# Mutations in a minibinder designed against an mRNA interferase

The target was an mRNA interferase from Campylobacterota.

Target sequence: MHFNIYWANLSPVVGREQAGHRPVLVISNDIENQMDIVTVIPVTSRKTGRKVYPNEVLFTLNGKEAILLCHQVRTISKQRLDKKISLLDPKLQQKVIDVLCMRFM

Starting binder sequence: MSRRERIRRAIRELKEISPEAALDLIVDVTFYGQYAGRGDSKIVKELLDEVLTEFEAFIEEKRQ

In silico complex, binder last:
């Protein structure tokens, strides 16, 4: 599960959180993922002209540009996860860690 | 030192020692922070303090 992207059902939500069936990146380790919960980062598609902010990571998902919304990291039930899509490129895994760490600096 | 500052210091130090350990602490902070807003924050904060102490001990061990 760790650093793999899954389809997930993120409804219902509060505020400006991402909702609906959305890809998510699992960032919790696989020892912790044996529990009933996982910690995830939601993915959104990158429309033309969409700025990628310092708290986001740009990547390619199924041949299209997508954005990891690292400021919307959240813990969810594993029951919300559906089909596995792909493993995030290892180089981008380190970038995700760097972006998440910046929120604490 | 505040819990917030302890977390910042620990993540900064863990990033240089083991980026995966820094991530593990971020995951724990996310989990406990999410539940502190919905329930008895004293118990949740005490659990987070215990977790944070474990990461701080790991940091000290690696410095030796």
């Amino acid at each position: 599960m760790h650093f793999n992207i899954y389809w997930a059902n993120l409804s219902p939500v509060v505020g400006r959180e991402q909702a609906g069936h959305r890809p998510v990146l699992v960032i919790s380790n696989d020892i912790e993922n044996q529990m009933d919960i996982v910690t995830v980062i939601p993915v959104t598609s990158r429309k033309t002209g969409r700025k990628v902010y310092p708290n986001e990571v740009l990547f390619t998902l199924n041949g299209k540009e997508a954005i990891l919304l690292c400021h919307q990291v959240r813990t969810i039930s594993k029951q919300r996860l559906d089909k596995k899509i792909s493993l995030l490129d290892p180089k981008l895994q380190q970038k995700v860690i760097d972006v998440l760490c910046m929120r604490f600096m | 030192m505040s819990r917030r500052e302890r977390i910042r210091r620990a993540i900064r130090e863990l990033k240089e020692i083991s980026p995966e350990a820094a991530l593990d602490l971020i995951v724990d902070v996310t989990f406990y922070g999410q539940y502190a807003g919905r329930g008895d924050s004293k118990i949740v904060k005490e659990l987070l303090d215990e977790v944070l102490t474990e990461f701080e001990a790991f940091i000290e061990e690696k410095r030796q």

All structures and effects described here come from computational prediction rather than measurement, and real binding may differ.

## The surface around target Cys101 and Phe104

The first mutant carried tyrosine in place of Ile11, in binder helix 1, and its modelled interface deteriorated sharply. The isoleucine had rested against target Cys101 and Phe104, whereas the mutant could not be placed reliably on the target. A large ring with a polar hydroxyl probably fitted poorly in a space suited to an aliphatic side chain.

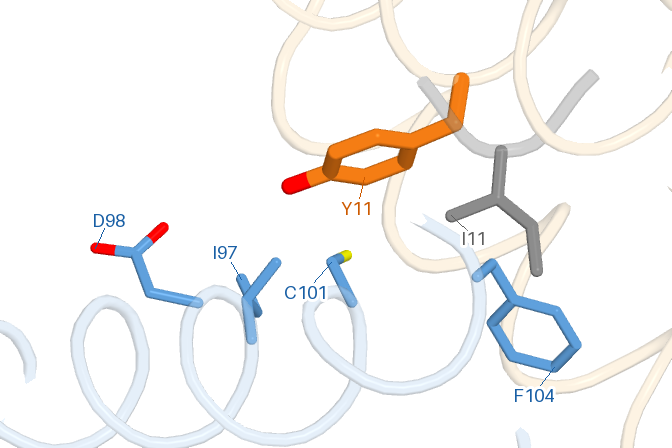
Tyrosine in place of binder Ile11 near target Cys101 and Phe104, with the old side chain in gray, the new one in orange and target residues in blue. Here and below, any dashes link polar atoms that lie close in one sampled model; only those that persist from model to model count as bonds in the text.

Methionine in place of Ile26 and isoleucine in place of Phe31, both in binder helix 2, left predicted affinity essentially unchanged. Met26 kept the contacts with target Leu100, Cys101 and Phe104, and Ile31 lay against target Ile37 and Thr75 as the phenylalanine had. Both sites appeared to accept another sizeable nonpolar residue, but the starting design remained the best so far.

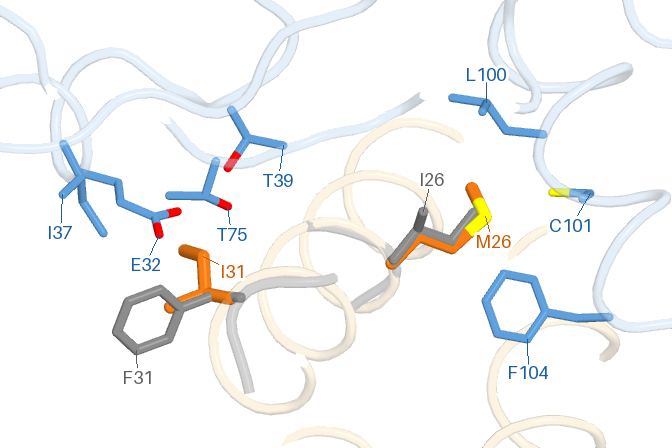
Methionine in place of binder Ile26 and isoleucine in place of Phe31, with target residues including Ile37, Thr75, Leu100 and Phe104.

Glutamine in place of Arg8 in helix 1, combined with serine in place of Ala22 in helix 2, was predicted to destabilize the complex severely. Arg8 had leaned on target Phe104 and Ala22 had only grazed target Cys101; the mutant had no dependable binding position. Shortening the arginine or adding a hydroxyl near a nonpolar surface could each have been costly, and their effects could not be separated.

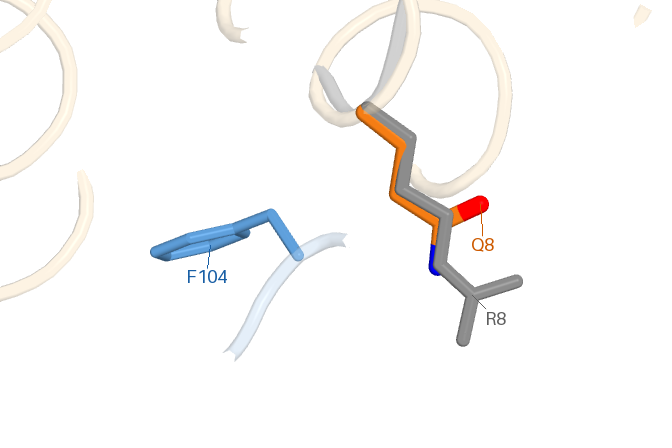
Glutamine in place of binder Arg8 near target Phe104, with the mutant overlaid on the earlier design's pose.

With alanine in place of Ile26 in helix 2, predicted affinity decreased steeply. The isoleucine had spanned target Leu100, Cys101 and Phe104, and without it the placement of the binder became uncertain. A methyl group was presumably too small to fill this hydrophobic patch.

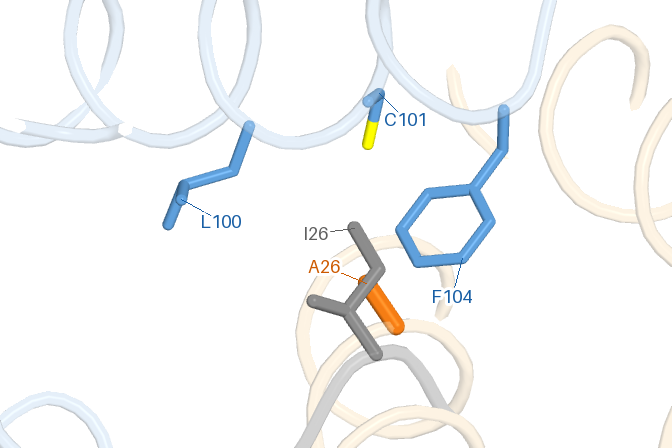
Alanine in place of binder Ile26 beside target Leu100, Cys101 and Phe104.

## Polar contacts of helix 2 and the face of helix 1

Arginine in place of Gln34, in helix 2, caused the modelled interface to deteriorate greatly. The glutamine had both lain against target Thr75 and hydrogen-bonded to its backbone. Arginine kept only the hydrogen bond, and binder Thr30 lost contact with target Thr39 and Arg74. The longer, positive side chain may have been hard to accommodate near target Arg74, disturbing the neighboring turn of the binder helix.

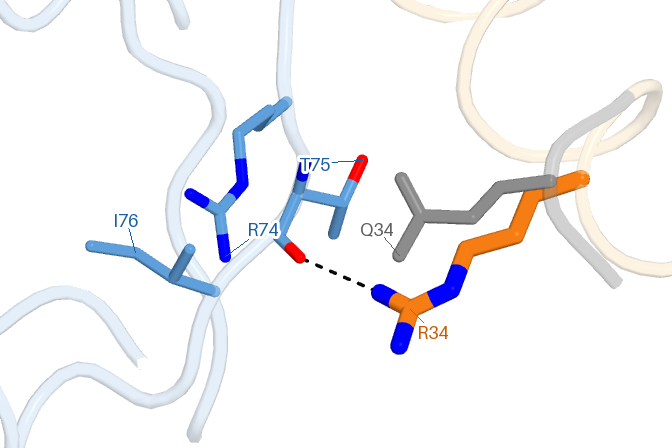
Arginine in place of binder Gln34 beside target Arg74, Thr75 and Ile76.

Alanine in place of Ile11 in helix 1 decreased predicted affinity. It no longer reached target Phe104 and only brushed Cys101. New contacts from binder Arg8 to target Met105 and from binder Pro19 to target Gln94 did not make up the difference. Together with the tyrosine mutant, this suggested that the site preferred a medium-sized nonpolar residue.

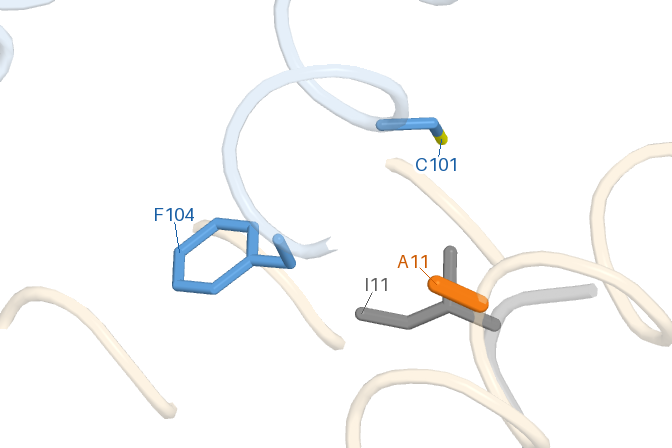
Alanine in place of binder Ile11 near target Cys101 and Phe104.

The modelled interface also deteriorated with threonine in place of Gln34 in helix 2. Threonine made only marginal contact with target Thr75 and lost the backbone hydrogen bond, probably because it was too short. Farther away, the hydrogen bond between binder Glu20 and target His2 disappeared as well.

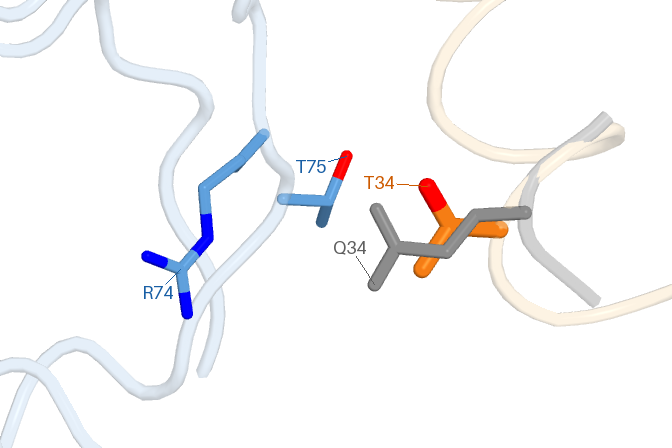
Threonine in place of binder Gln34 beside target Arg74 and Thr75.

Tyrosine in place of Asp24, in helix 2, was predicted to destabilize the complex strongly. The aspartate had formed a hydrogen bond with Asn29 in a target loop, and the mutant gave no reliable arrangement of the two proteins. The bulky ring probably could not reproduce the close polar contact of a short side chain.

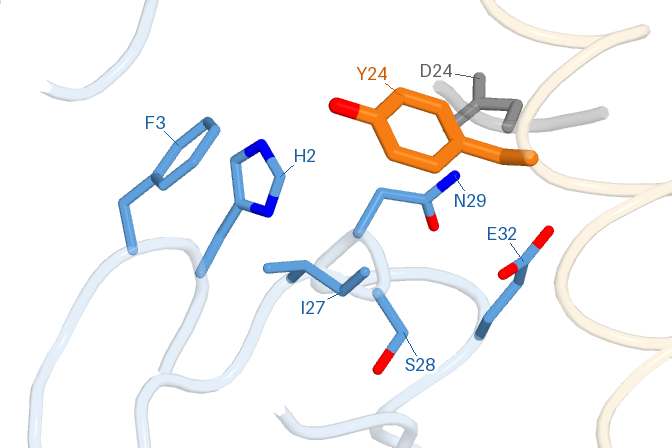
Tyrosine in place of binder Asp24 near target Ile27, Ser28, Asn29 and Glu32, with the mutant overlaid on the earlier design's pose.

A mutant with histidine in place of Glu20 and valine in place of Ile26, both in helix 2, showed a large decrease in predicted affinity. His20 gave up the hydrogen bond to target His2 and merely skimmed that residue, Phe3, Gln93 and Ile97. Val26 retained target Cys101 and Phe104 but fell short of Leu100. Binder Pro19 gained target Gln94, while binder Thr30 lost target Thr39 and Arg74, and binder Gln34 lost its backbone hydrogen bond. The disturbance thus ran along the helix, and could not be assigned to either mutation alone.

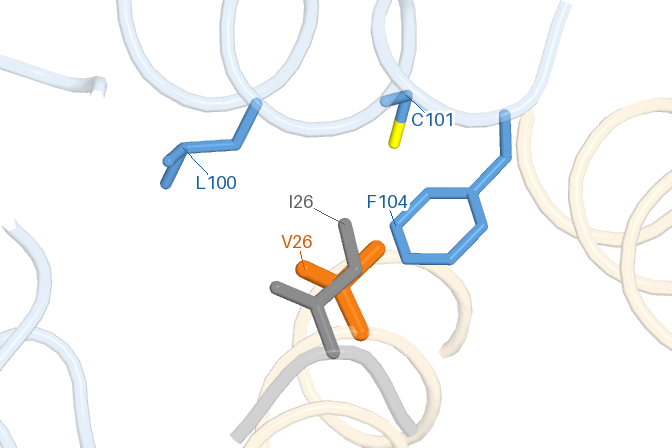
Valine in place of binder Ile26 beside target Leu100, Cys101 and Phe104.

## Helix 3 and the margins of the interface

Lysine in place of Leu47, in binder helix 3, improved the modelled interface. Neither residue made a lasting contact with the target, so the contacts did not explain the gain; an indirect effect through the binder's own structure or charge was possible. This mutant became the best design so far, and Lys47 was carried forward.

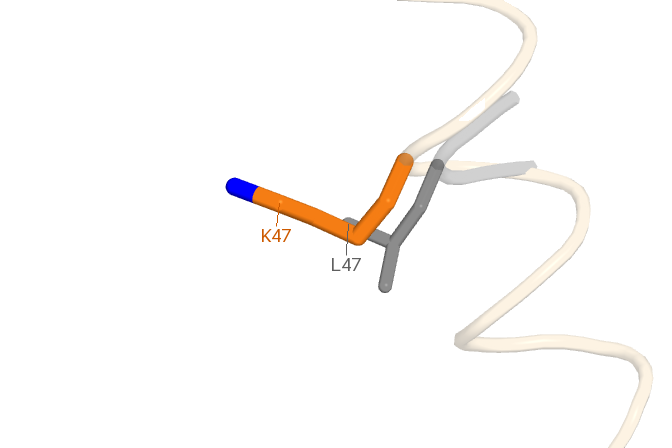
Lysine in place of binder Leu47, with no target residue near enough to be shown.

On that background, valine in place of Arg8 in helix 1 and asparagine in place of Gln34 in helix 2 were together predicted to destabilize the complex. Val8 still met target Phe104, but Asn34 scarcely reached target Thr75 and lacked the hydrogen bond to its backbone. The shorter reach at position 34 echoed the threonine mutant, although the valine may also have contributed.

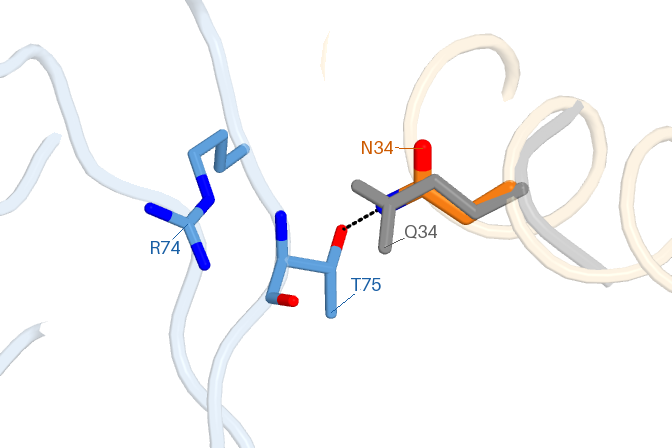
Asparagine in place of binder Gln34 beside target Arg74 and Thr75.

Predicted affinity was about the same with leucine in place of Ile11 in helix 1 and arginine in place of Pro19 in helix 2. Leucine preserved the contacts with target Cys101 and Phe104, consistent with a preference for that size. Pro19 had rested on target Ile97; arginine kept this contact, lay along target Gln94, hydrogen-bonded to its side chain and backbone, and formed a salt bridge with target Asp98. Binder Arg4 also gained a hydrogen bond to the backbone of target Arg103, while binder Ile26 lost target Phe104. The added polar contacts brought no net benefit, perhaps because they were offset by that loss, and neither mutation was kept.

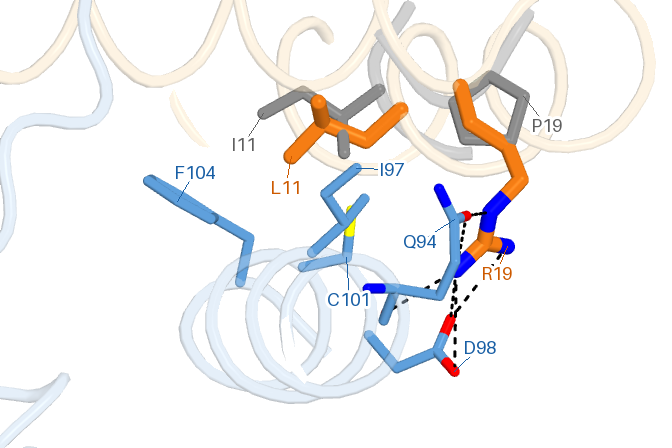
Arginine in place of binder Pro19 and leucine in place of Ile11, with target Gln94, Ile97, Asp98, Cys101 and Phe104.

## Helix 2 along the target's strands and loops

Valine in place of Ile26 and tyrosine in place of Thr30, both in helix 2, had little net effect on the modelled interface and were not retained. Of the isoleucine's partners, Val26 kept only target Phe104. Thr30 had contacted target Thr39, Val73 and Arg74, whereas Tyr30 lay against Val73 and Phe104 and hydrogen-bonded to Arg103. The larger residue may have compensated for the smaller one. Valine at position 26 was therefore tolerable in at least one combination.

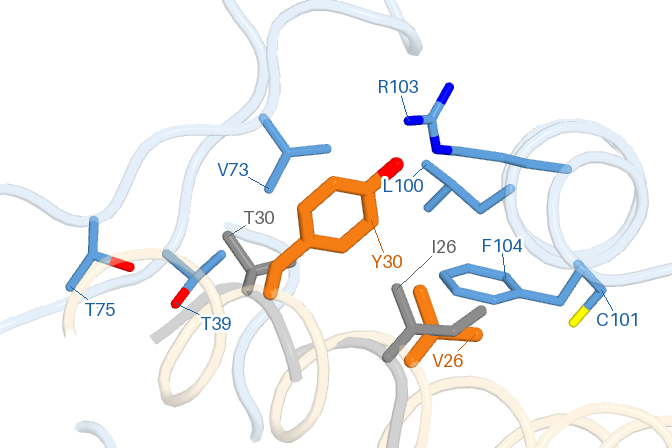
Tyrosine in place of binder Thr30 and valine in place of Ile26, with target residues including Thr39, Val73, Arg103 and Phe104.

Predicted affinity increased with lysine in place of Phe31 and phenylalanine in place of Tyr35, both in helix 2. Lys31 kept the contact with target Ile37 but not with Thr75. Tyr35 had made no persistent target contact, while Phe35 settled against Ile37. Removing the hydroxyl may have favored this nonpolar contact, and the lysine may have suited the nearby negative charge of target Glu32, although no salt bridge was seen. Neither mutation was tested alone, and both joined Lys47 in the best design so far.

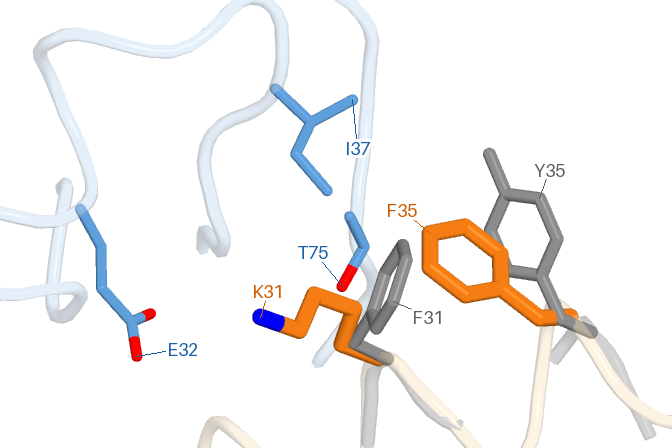
Lysine in place of binder Phe31 and phenylalanine in place of Tyr35, with target Glu32, Ile37 and Thr75.

Asparagine in place of Asp24, in helix 2, was predicted to leave the stability of the complex about unchanged, and was not adopted. It maintained the hydrogen bond to target Asn29. Set beside the tyrosine mutant, this suggested that compact size and hydrogen bonding mattered more here than negative charge.

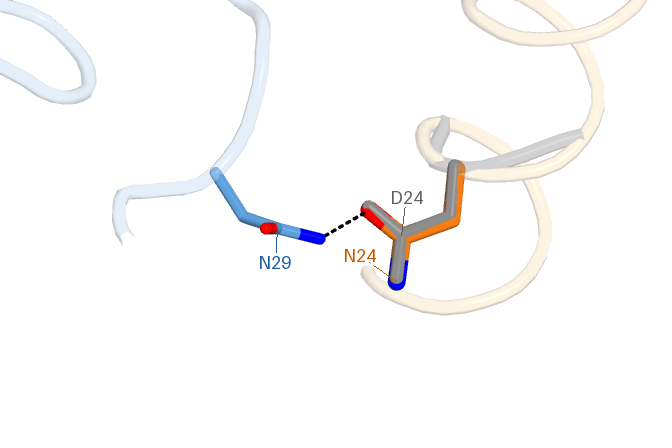
Asparagine in place of binder Asp24 beside target Asn29.

With valine in place of Thr30 in helix 2, predicted affinity held roughly steady. Valine, similar in shape to threonine, kept target Thr39, Val73 and Arg74 and added Phe104. In binder helix 1, Ile11 gained target Met105, but Ile7 and Arg8 lost target Phe104, and Lys15 no longer lay against target Asp98. The hydroxyl seemed dispensable, but removing it gave no advantage, and the threonine was kept.

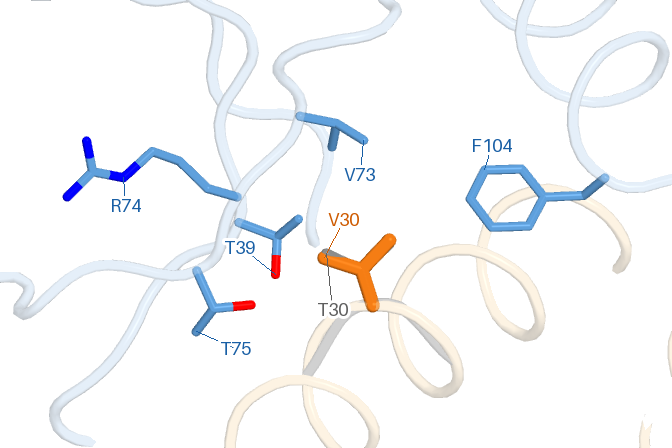
Valine in place of binder Thr30 among target Thr39, Val73, Arg74, Thr75 and Phe104.

## The complex and the target's preferences

The best design overall carried lysine in place of Phe31, phenylalanine in place of Tyr35 and lysine in place of Leu47. Its interface was modelled with confidence, and its predicted affinity was higher than that of the starting design.

Final binder sequence: MSRRERIRRAIRELKEISPEAALDLIVDVTKYGQFAGRGDSKIVKEKLDEVLTEFEAFIEEKRQ

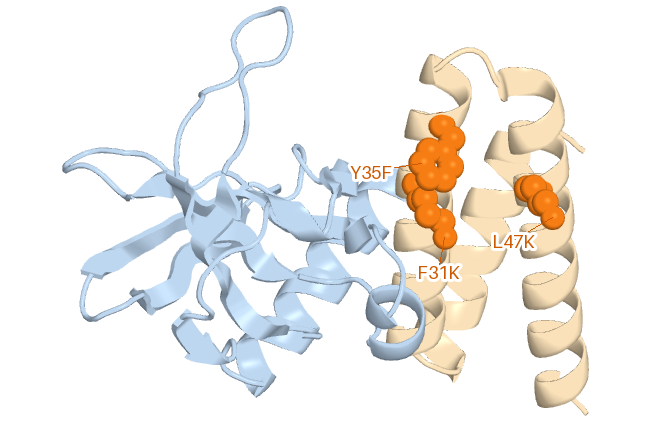
The whole final complex, with the target in pale blue, the binder in pale orange and the side chains that differ from the start as orange spheres.

The predictions favored nonpolar coverage of target Leu100, Cys101 and Phe104, centered on binder positions 11 and 26. Isoleucine suited both, and leucine at 11 and methionine at 26 were tolerated in paired mutants. Binder Leu23 and Val27 extended the nonpolar face toward target Phe3, Ile27 and Ile97, and binder Lys15 formed a salt bridge with target Asp98, but these positions were not varied.

Along the target's loops and strands, the predictions favored a compact hydrogen-bonding residue at binder position 24 for target Asn29, and glutamine at 34 for the backbone of target Thr75. Position 30 accepted threonine or valine. Lys31 with Phe35 was preferred beside target Ile37, as was Lys47 away from the interface.

Changes to avoid, according to the predictions, were alanine at binder position 11 or 26, tyrosine at 11 or 24, and either arginine or a shorter side chain at 34. Replacing Arg8 or Glu20 also called for caution, though each was changed only alongside another mutation.